Q: The target is the archaeal 30S ribosomal protein S15: MARWKTGKRPSKGRRPPAQPQKRIKKLNESRQVHFKYDLSRILSETDLEEGQKNSLTASLLVISTRRGIAEAKEYLKGKVEDGVIDESLYDKITSLLDRYSKWR

The starting nanobody, numbered sequentially, is: QVQLQESGGGLVQAGGSLRLSCAASGRLSSDYDMAWFRQTPGKEREFVAAISSSGGSTLYADSVKGRLTISRGNAKNTVSLQMNVLKPDDTAVYYCAALDFSSGRIKVYWGQGTQVTVSS

Here is the predicted structure of the unmutated complex.
Amino acid sequence: MARWKTGKRPSKGRRPPAQPQKRIKKLNESRQVHFKYDLSRILSETDLEEGQKNSLTASLLVISTRRGIAEAKEYLKGKVEDGVIDESLYDKITSLLDRYSKWR
Amino acid sequence: QVQLQESGGGLVQAGGSLRLSCAASGRLSSDYDMAWFRQTPGKEREFVAAISSSGGSTLYADSVKGRLTISRGNAKNTVSLQMNVLKPDDTAVYYCAALDFSSGRIKVYWGQGTQVTVSS
């Protein structure tokens, strides 16, 4: 004699409202020229080597446009932890990233 | 640490083609991009092209669209840049970069560069 088993499938209950969807802030591409100019001025006041300035600038641009501002800030945090830049420079660059960003 | 090795640079006549390659040695996470940049003396390093680790997402500078193609190589952690219809303005040192987005720290690794010279 075969037995039939009625399986209960838990219904999906009503969930609390989802947390607000995070929008990704990225560098505003239409303002990239001004961002690069202001960043160059900030870096000119440092003792970084020209190669370091070039690679830092290129890295910030590609990270902030392909991923976002949050990732660019995480990259800069790593540079502070490694002693490549100090907190003052970190603050200046992150302020610049925020100034030239927009929601996507 | 990750080290990048570019190859394929050289001298080519205008209208010609070159294929650049870059291989990363060492440990990259599963979440990374690879990219090409270029630089002429006295100028800032200019973005050329980027590709995701899966190969599904690409980005090109407007100045190179339709002529240069970035692709994932057959070998692990390899990227190629096919360069067609080359112009003298494409003359530069071409740098490979790997952007590793692992949790905890974002790291960018740069290659030593390979010279491309386009004669008229």

A: Every structure and binding change here is computed, not measured.

Q: Imagine a mutant with L to F at position 99, in the binder's CDR3, where leucine rests against target V62 and I63. How does its affinity compare?

A: Predicted affinity is comparable, so the starting design remains the running best. F99 also reaches target S59, but binder I106 loses target E74. The site seems to accept either hydrophobic side chain.

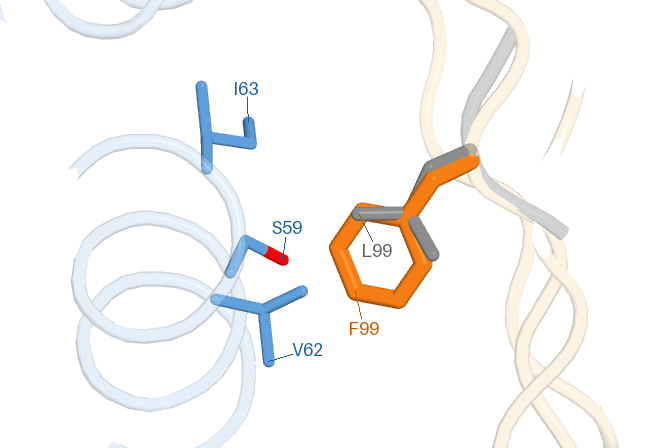
L to F at position 99 beside target S59, V62 and I63, with the old side chain gray, the new one orange and target residues blue. Throughout, dashed lines are the polar contacts of just the one model drawn; the text counts only contacts that most of the models share.

Q: Tell me what I to V at position 106 does. This CDR3 isoleucine lies against target E71, E74 and Y75.

A: It raises predicted affinity and becomes the running best. Valine touches the same residues, so the contacts don't explain the gain; its smaller size may fit more easily in this version of the loop.

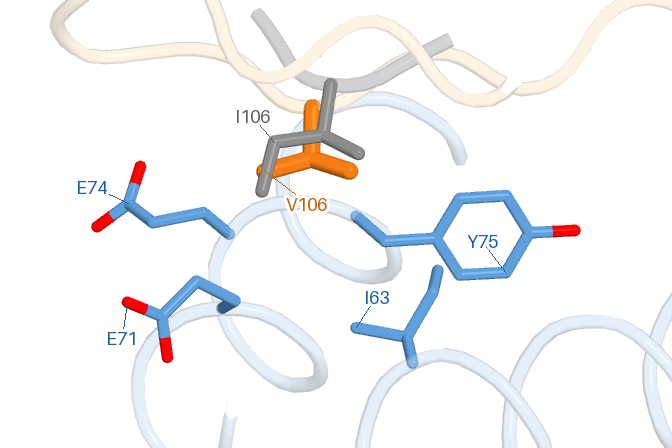
I to V at position 106, with target I63, E71, E74 and Y75.

Q: Is D to E at position 33 likely to hurt? This CDR1 aspartate forms salt bridges with target R66 and R67.

A: No, it should help, and it is carried forward. Glutamate keeps those bridges, while binder V106 and V108 gain target I63 and binder W110 hydrogen-bonds to target S59. The longer acid may let this mutant settle more closely.

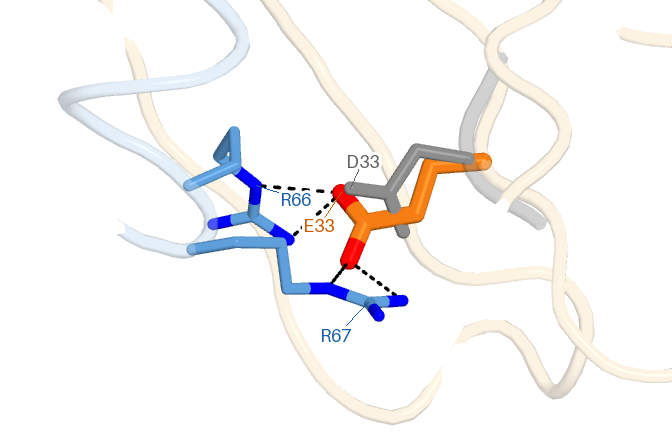
D to E at position 33, with target R66 and R67.

Q: How would you describe the impact of S to Y at position 57? This CDR2 serine hydrogen-bonds to target R66, including through the backbone.

A: Negative, by prediction, so it is dropped. Tyrosine only grazes R66, and binder E33 and L99 lose close packing with target R66 and I63, respectively. The ring is probably too bulky to bond as serine does.

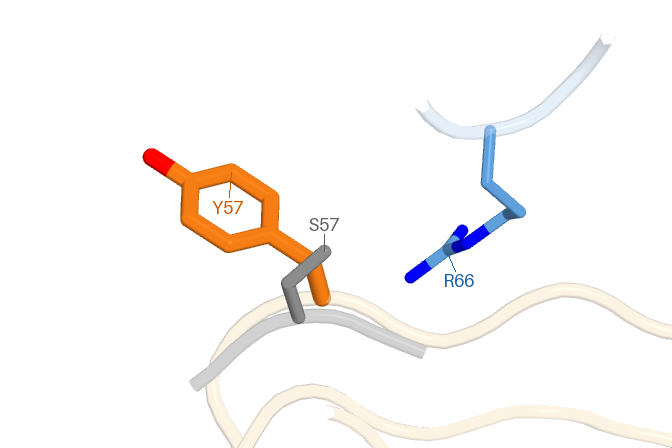
S to Y at position 57, with target R66.

Q: Suppose a mutant differs from the running best only by V to H at position 106, where valine nestles among target I63, E71, E74 and Y75. How does it compare?

A: Predicted affinity is far lower, and valine stays. Histidine retains only Y75, and other binder residues lose packing against target R66 and E71. A larger, polar ring apparently fits this niche poorly.

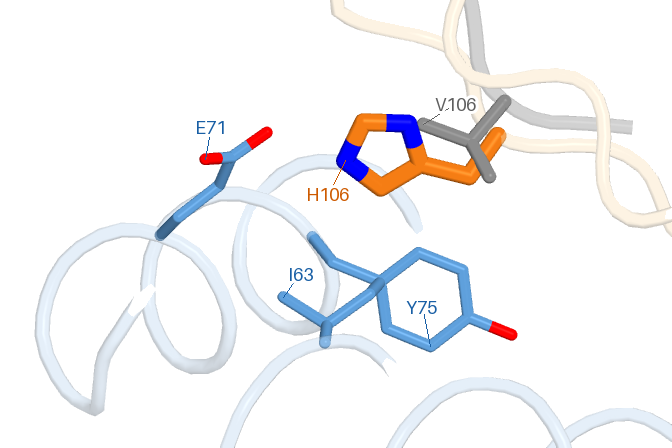
V to H at position 106 near target I63, E71 and Y75, with the old binder laid onto the new pose.

Q: Tell me what D to S at position 31, R to Y at 105 and V to R at 106 do together. D31 pairs with target R67, R105 with target E81 and D82, and V106 fills that niche.

A: They lower predicted affinity sharply and are dropped. The mutant has no reliable modelled placement, so its contacts can't be read. Losing charge pairs and crowding the niche could both contribute.

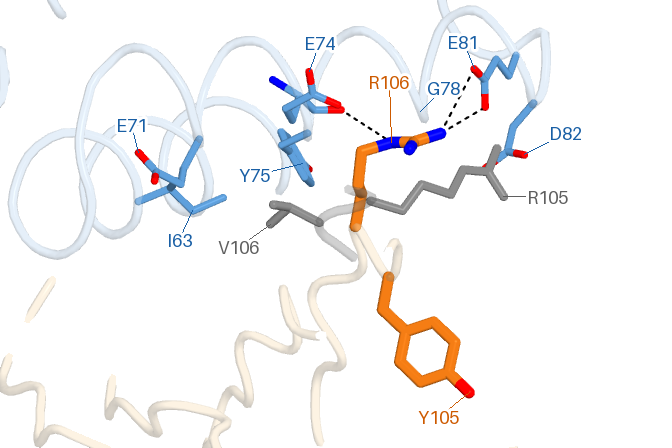
V to R at position 106 and R to Y at 105, with target residues including I63, Y75, E81 and D82.

Q: Is D to S at position 31 likely to hurt alone, given that CDR1 aspartate's salt bridge to target R67?

A: Yes, it likely hurts, though less than the triple replacement, and D31 stays. Serine hardly reaches R67, and binder V106 loses target E74. The negative charge appears to matter here.

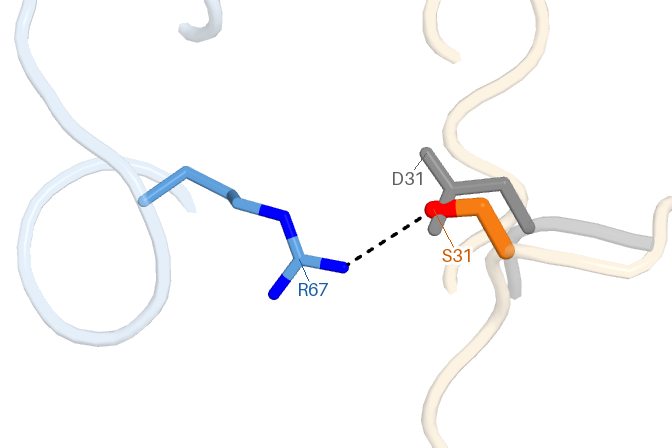
D to S at position 31, with target R67.

Q: What is the impact of L to F at position 99, S to P at 103 and K to R at 107? L99 touches target V62 and I63; S103 and K107, also in CDR3, have no lasting target contact.

A: Positive, by prediction, and all three enter the running best. F99 adds target S59, R107 pairs with target D82, and P103 stays off the target. Binder R45 gains target N54, while some contacts with target I63, R66 and E71 go. Proline might stiffen the loop, but no single replacement can be credited.

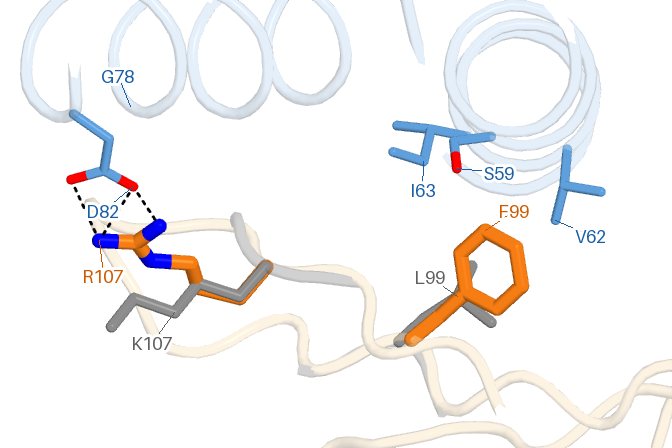
L to F at position 99 and K to R at 107, with target S59, V62, I63, G78 and D82.

Q: Imagine F to Y at position 101, S to Y at 102 and V to P at 108. In CDR3, F101 lies against target I63 and R67, S102 skims target E74, and V108 meets target S59 and Y75. How does affinity compare?

A: It is predicted to be lower, so none is kept. Each new residue has the same partners, but binder E33 loses its bridge to target R67. The contacts don't single out a cause.

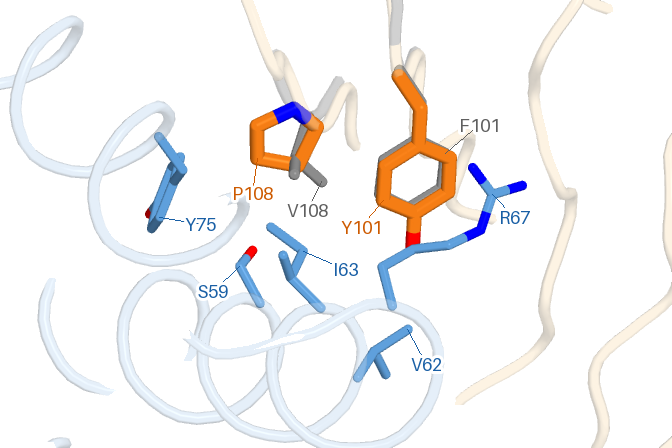
F to Y at position 101 and V to P at 108, with target S59, V62, I63, R67 and Y75.

Q: Tell me what F to Y at position 101 does alone, where the ring meets target I63 and R67.

A: It leaves predicted affinity about unchanged, and F101 stays. Tyrosine keeps those partners, and binder E33 again loses its R67 bridge. The previous drop therefore probably involves position 102 or 108, or the combination.

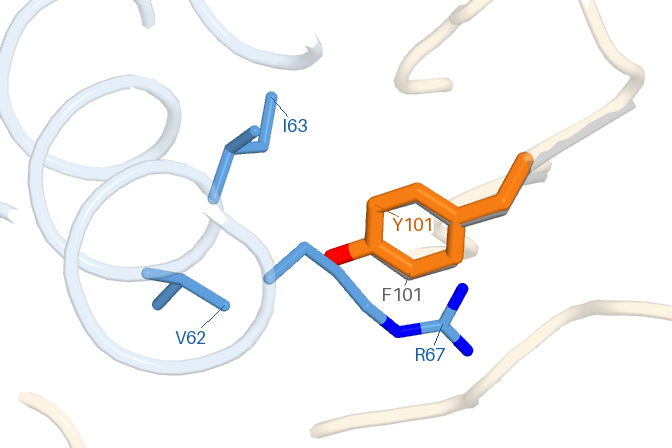
F to Y at position 101, with target V62, I63 and R67.

Q: Are E to D at position 33, P to S at 103 and V to I at 106 likely to hurt together? E33 bridges target R66 and R67, P103 has no steady partner, and V106 touches target I63, E71, E74 and Y75.

A: Yes, the predicted loss is large, and the running best stands. D33 bridges only R67, I106 retains only E71 and Y75, and S103 remains off the target. Shorter reach, a looser loop and extra bulk may compound.

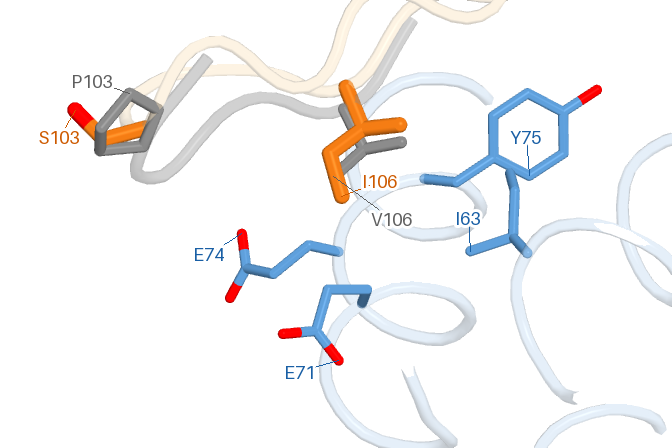
V to I at position 106 and P to S at 103, with target I63, E71, E74 and Y75.

Q: How would you describe the impact of L to N at position 59? This CDR2 leucine leans on target R66.

A: Negligible, by prediction, and leucine stays. Asparagine only brushes R66, suggesting that this hydrophobic contact contributes little.

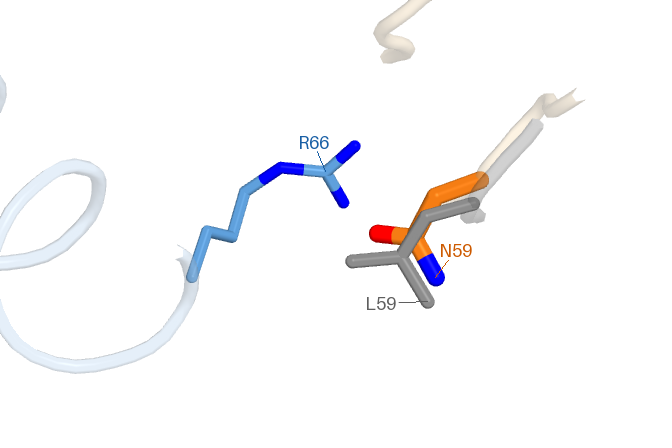
L to N at position 59, with target R66.

Q: Imagine only E to D at position 33, where glutamate bridges target R66 and R67. How does that mutant compare?

A: Predicted affinity is comparable, and E33 stays. Aspartate bridges only R67, which seems enough here. Glutamate's earlier advantage apparently depends on the surrounding sequence.

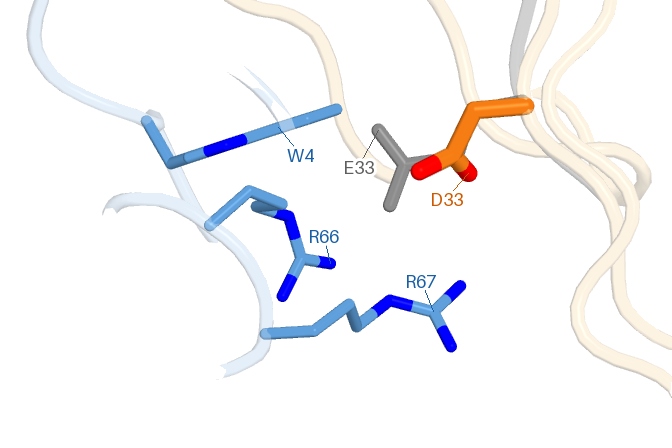
E to D at position 33, with target W4, R66 and R67.

Q: Tell me what V to I at position 106 does alone, with valine touching target I63, E71, E74 and Y75.

A: It leaves predicted affinity about the same, and V106 stays. Isoleucine keeps all those partners. Since neither this nor aspartate at 33 is costly alone, their joint failure with serine at 103 suggests that proline matters or that the replacements interact.

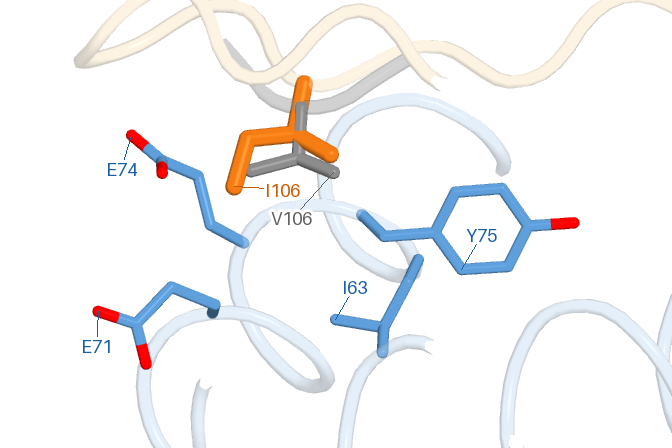
V to I at position 106, with target I63, E71, E74 and Y75.

Q: Is R to K at position 107 likely to hurt, given arginine's salt bridge with target D82?

A: No, predicted binding stays about the same, and R107 remains. Lysine makes the same bridge, so either positive side chain seems to serve in this loop.

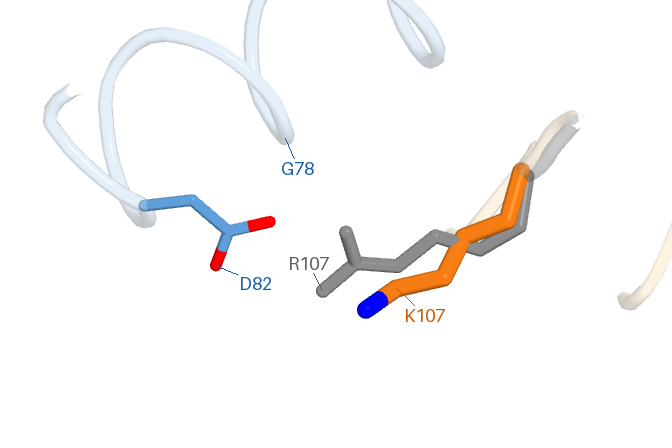
R to K at position 107, with target G78 and D82.

Q: What is the impact of V to R at position 108, where valine sits against target S59 and Y75?

A: Strongly negative, by prediction, so valine stays. Arginine hydrogen-bonds to target S55, S59 and Y75 but comes close to the positive target K79. Despite some gains elsewhere, binder R107 loses its D82 bridge and W110 its S59 bond. Repulsion and bulk probably outweigh the new bonds.

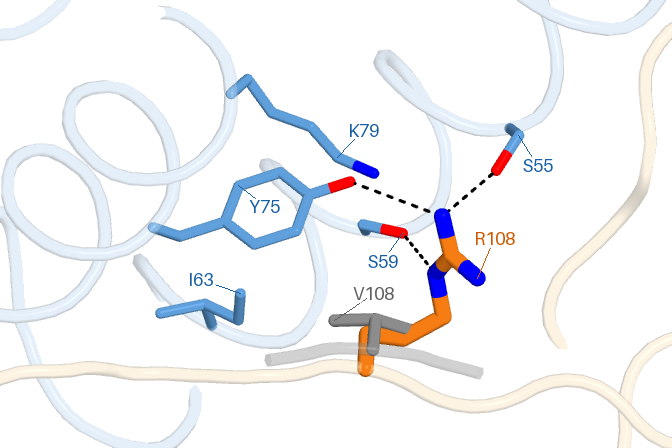
V to R at position 108, with target S55, S59, I63, Y75 and K79.

Q: Imagine D to W at position 31, F to V at 99 and F to D at 101. D31 pairs with target R67, F99 covers target S59, V62 and I63, and F101 meets target I63 and R67. How does affinity compare?

A: It is predicted to be far lower, and none is kept. The binder shifts: W31 lies against target G13 and R14, bonding to the G13 backbone, and V99 retains only V62. D101 pairs with R67 but nears the acidic target E71 and E74. Lost hydrophobic cover and repulsion plausibly contribute, though their shares are unknown.

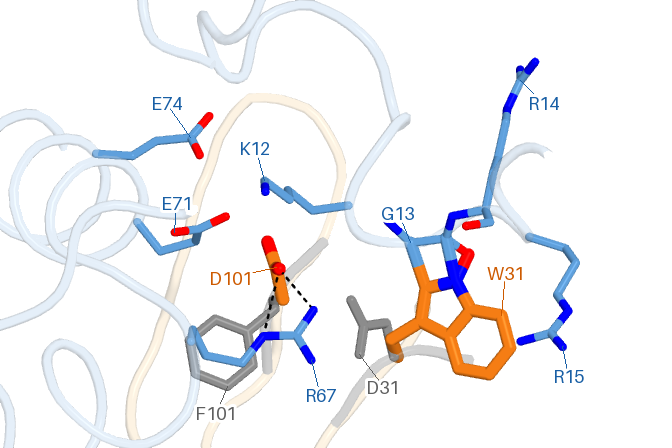
D to W at position 31 and F to D at 101 near target G13, R14, R67, E71 and E74, with the old binder laid onto the new pose.

Q: Which design is best overall?

A: It carries D to E at position 33, L to F at 99, S to P at 103, I to V at 106 and K to R at 107. Its interface is confidently modelled, and its predicted binding is far better than the start's: QVQLQESGGGLVQAGGSLRLSCAASGRLSSDYEMAWFRQTPGKEREFVAAISSSGGSTLYADSVKGRLTISRGNAKNTVSLQMNVLKPDDTAVYYCAAFDFSPGRVRVYWGQGTQVTVSS

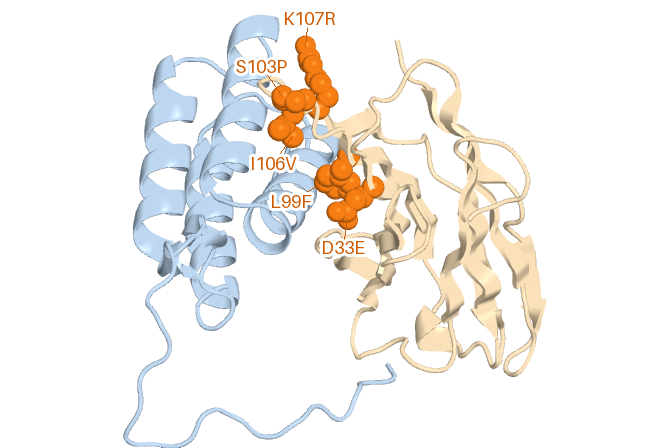
The final complex, with the target pale blue, the binder pale orange and side chains that differ from the start as orange spheres.

Q: What does this target want from a binder?

A: The predictions favor a hydrophobic center flanked by complementary charges. Binder positions 99 and 101 cover the helical patch around target V62 and I63, with phenylalanine or leucine at 99 and an aromatic ring at 101. Compact, nonpolar residues suit 106 and 108, beside target Y75. Framework F37 and W110 extend the cover to target A58, though neither is varied.

Acids at binder 31 and 33 face target R66 and R67, with small, polar serine at 57 nearby. Positive residues at 105 and 107 face target E81 and D82. Proline at 103 may help, but is never tested alone.

The predictions disfavor removing the charge at 31, tyrosine at 57, and large polar or charged residues at 106 or 108. They also caution against assuming that replacements tolerated singly remain harmless in a larger combination.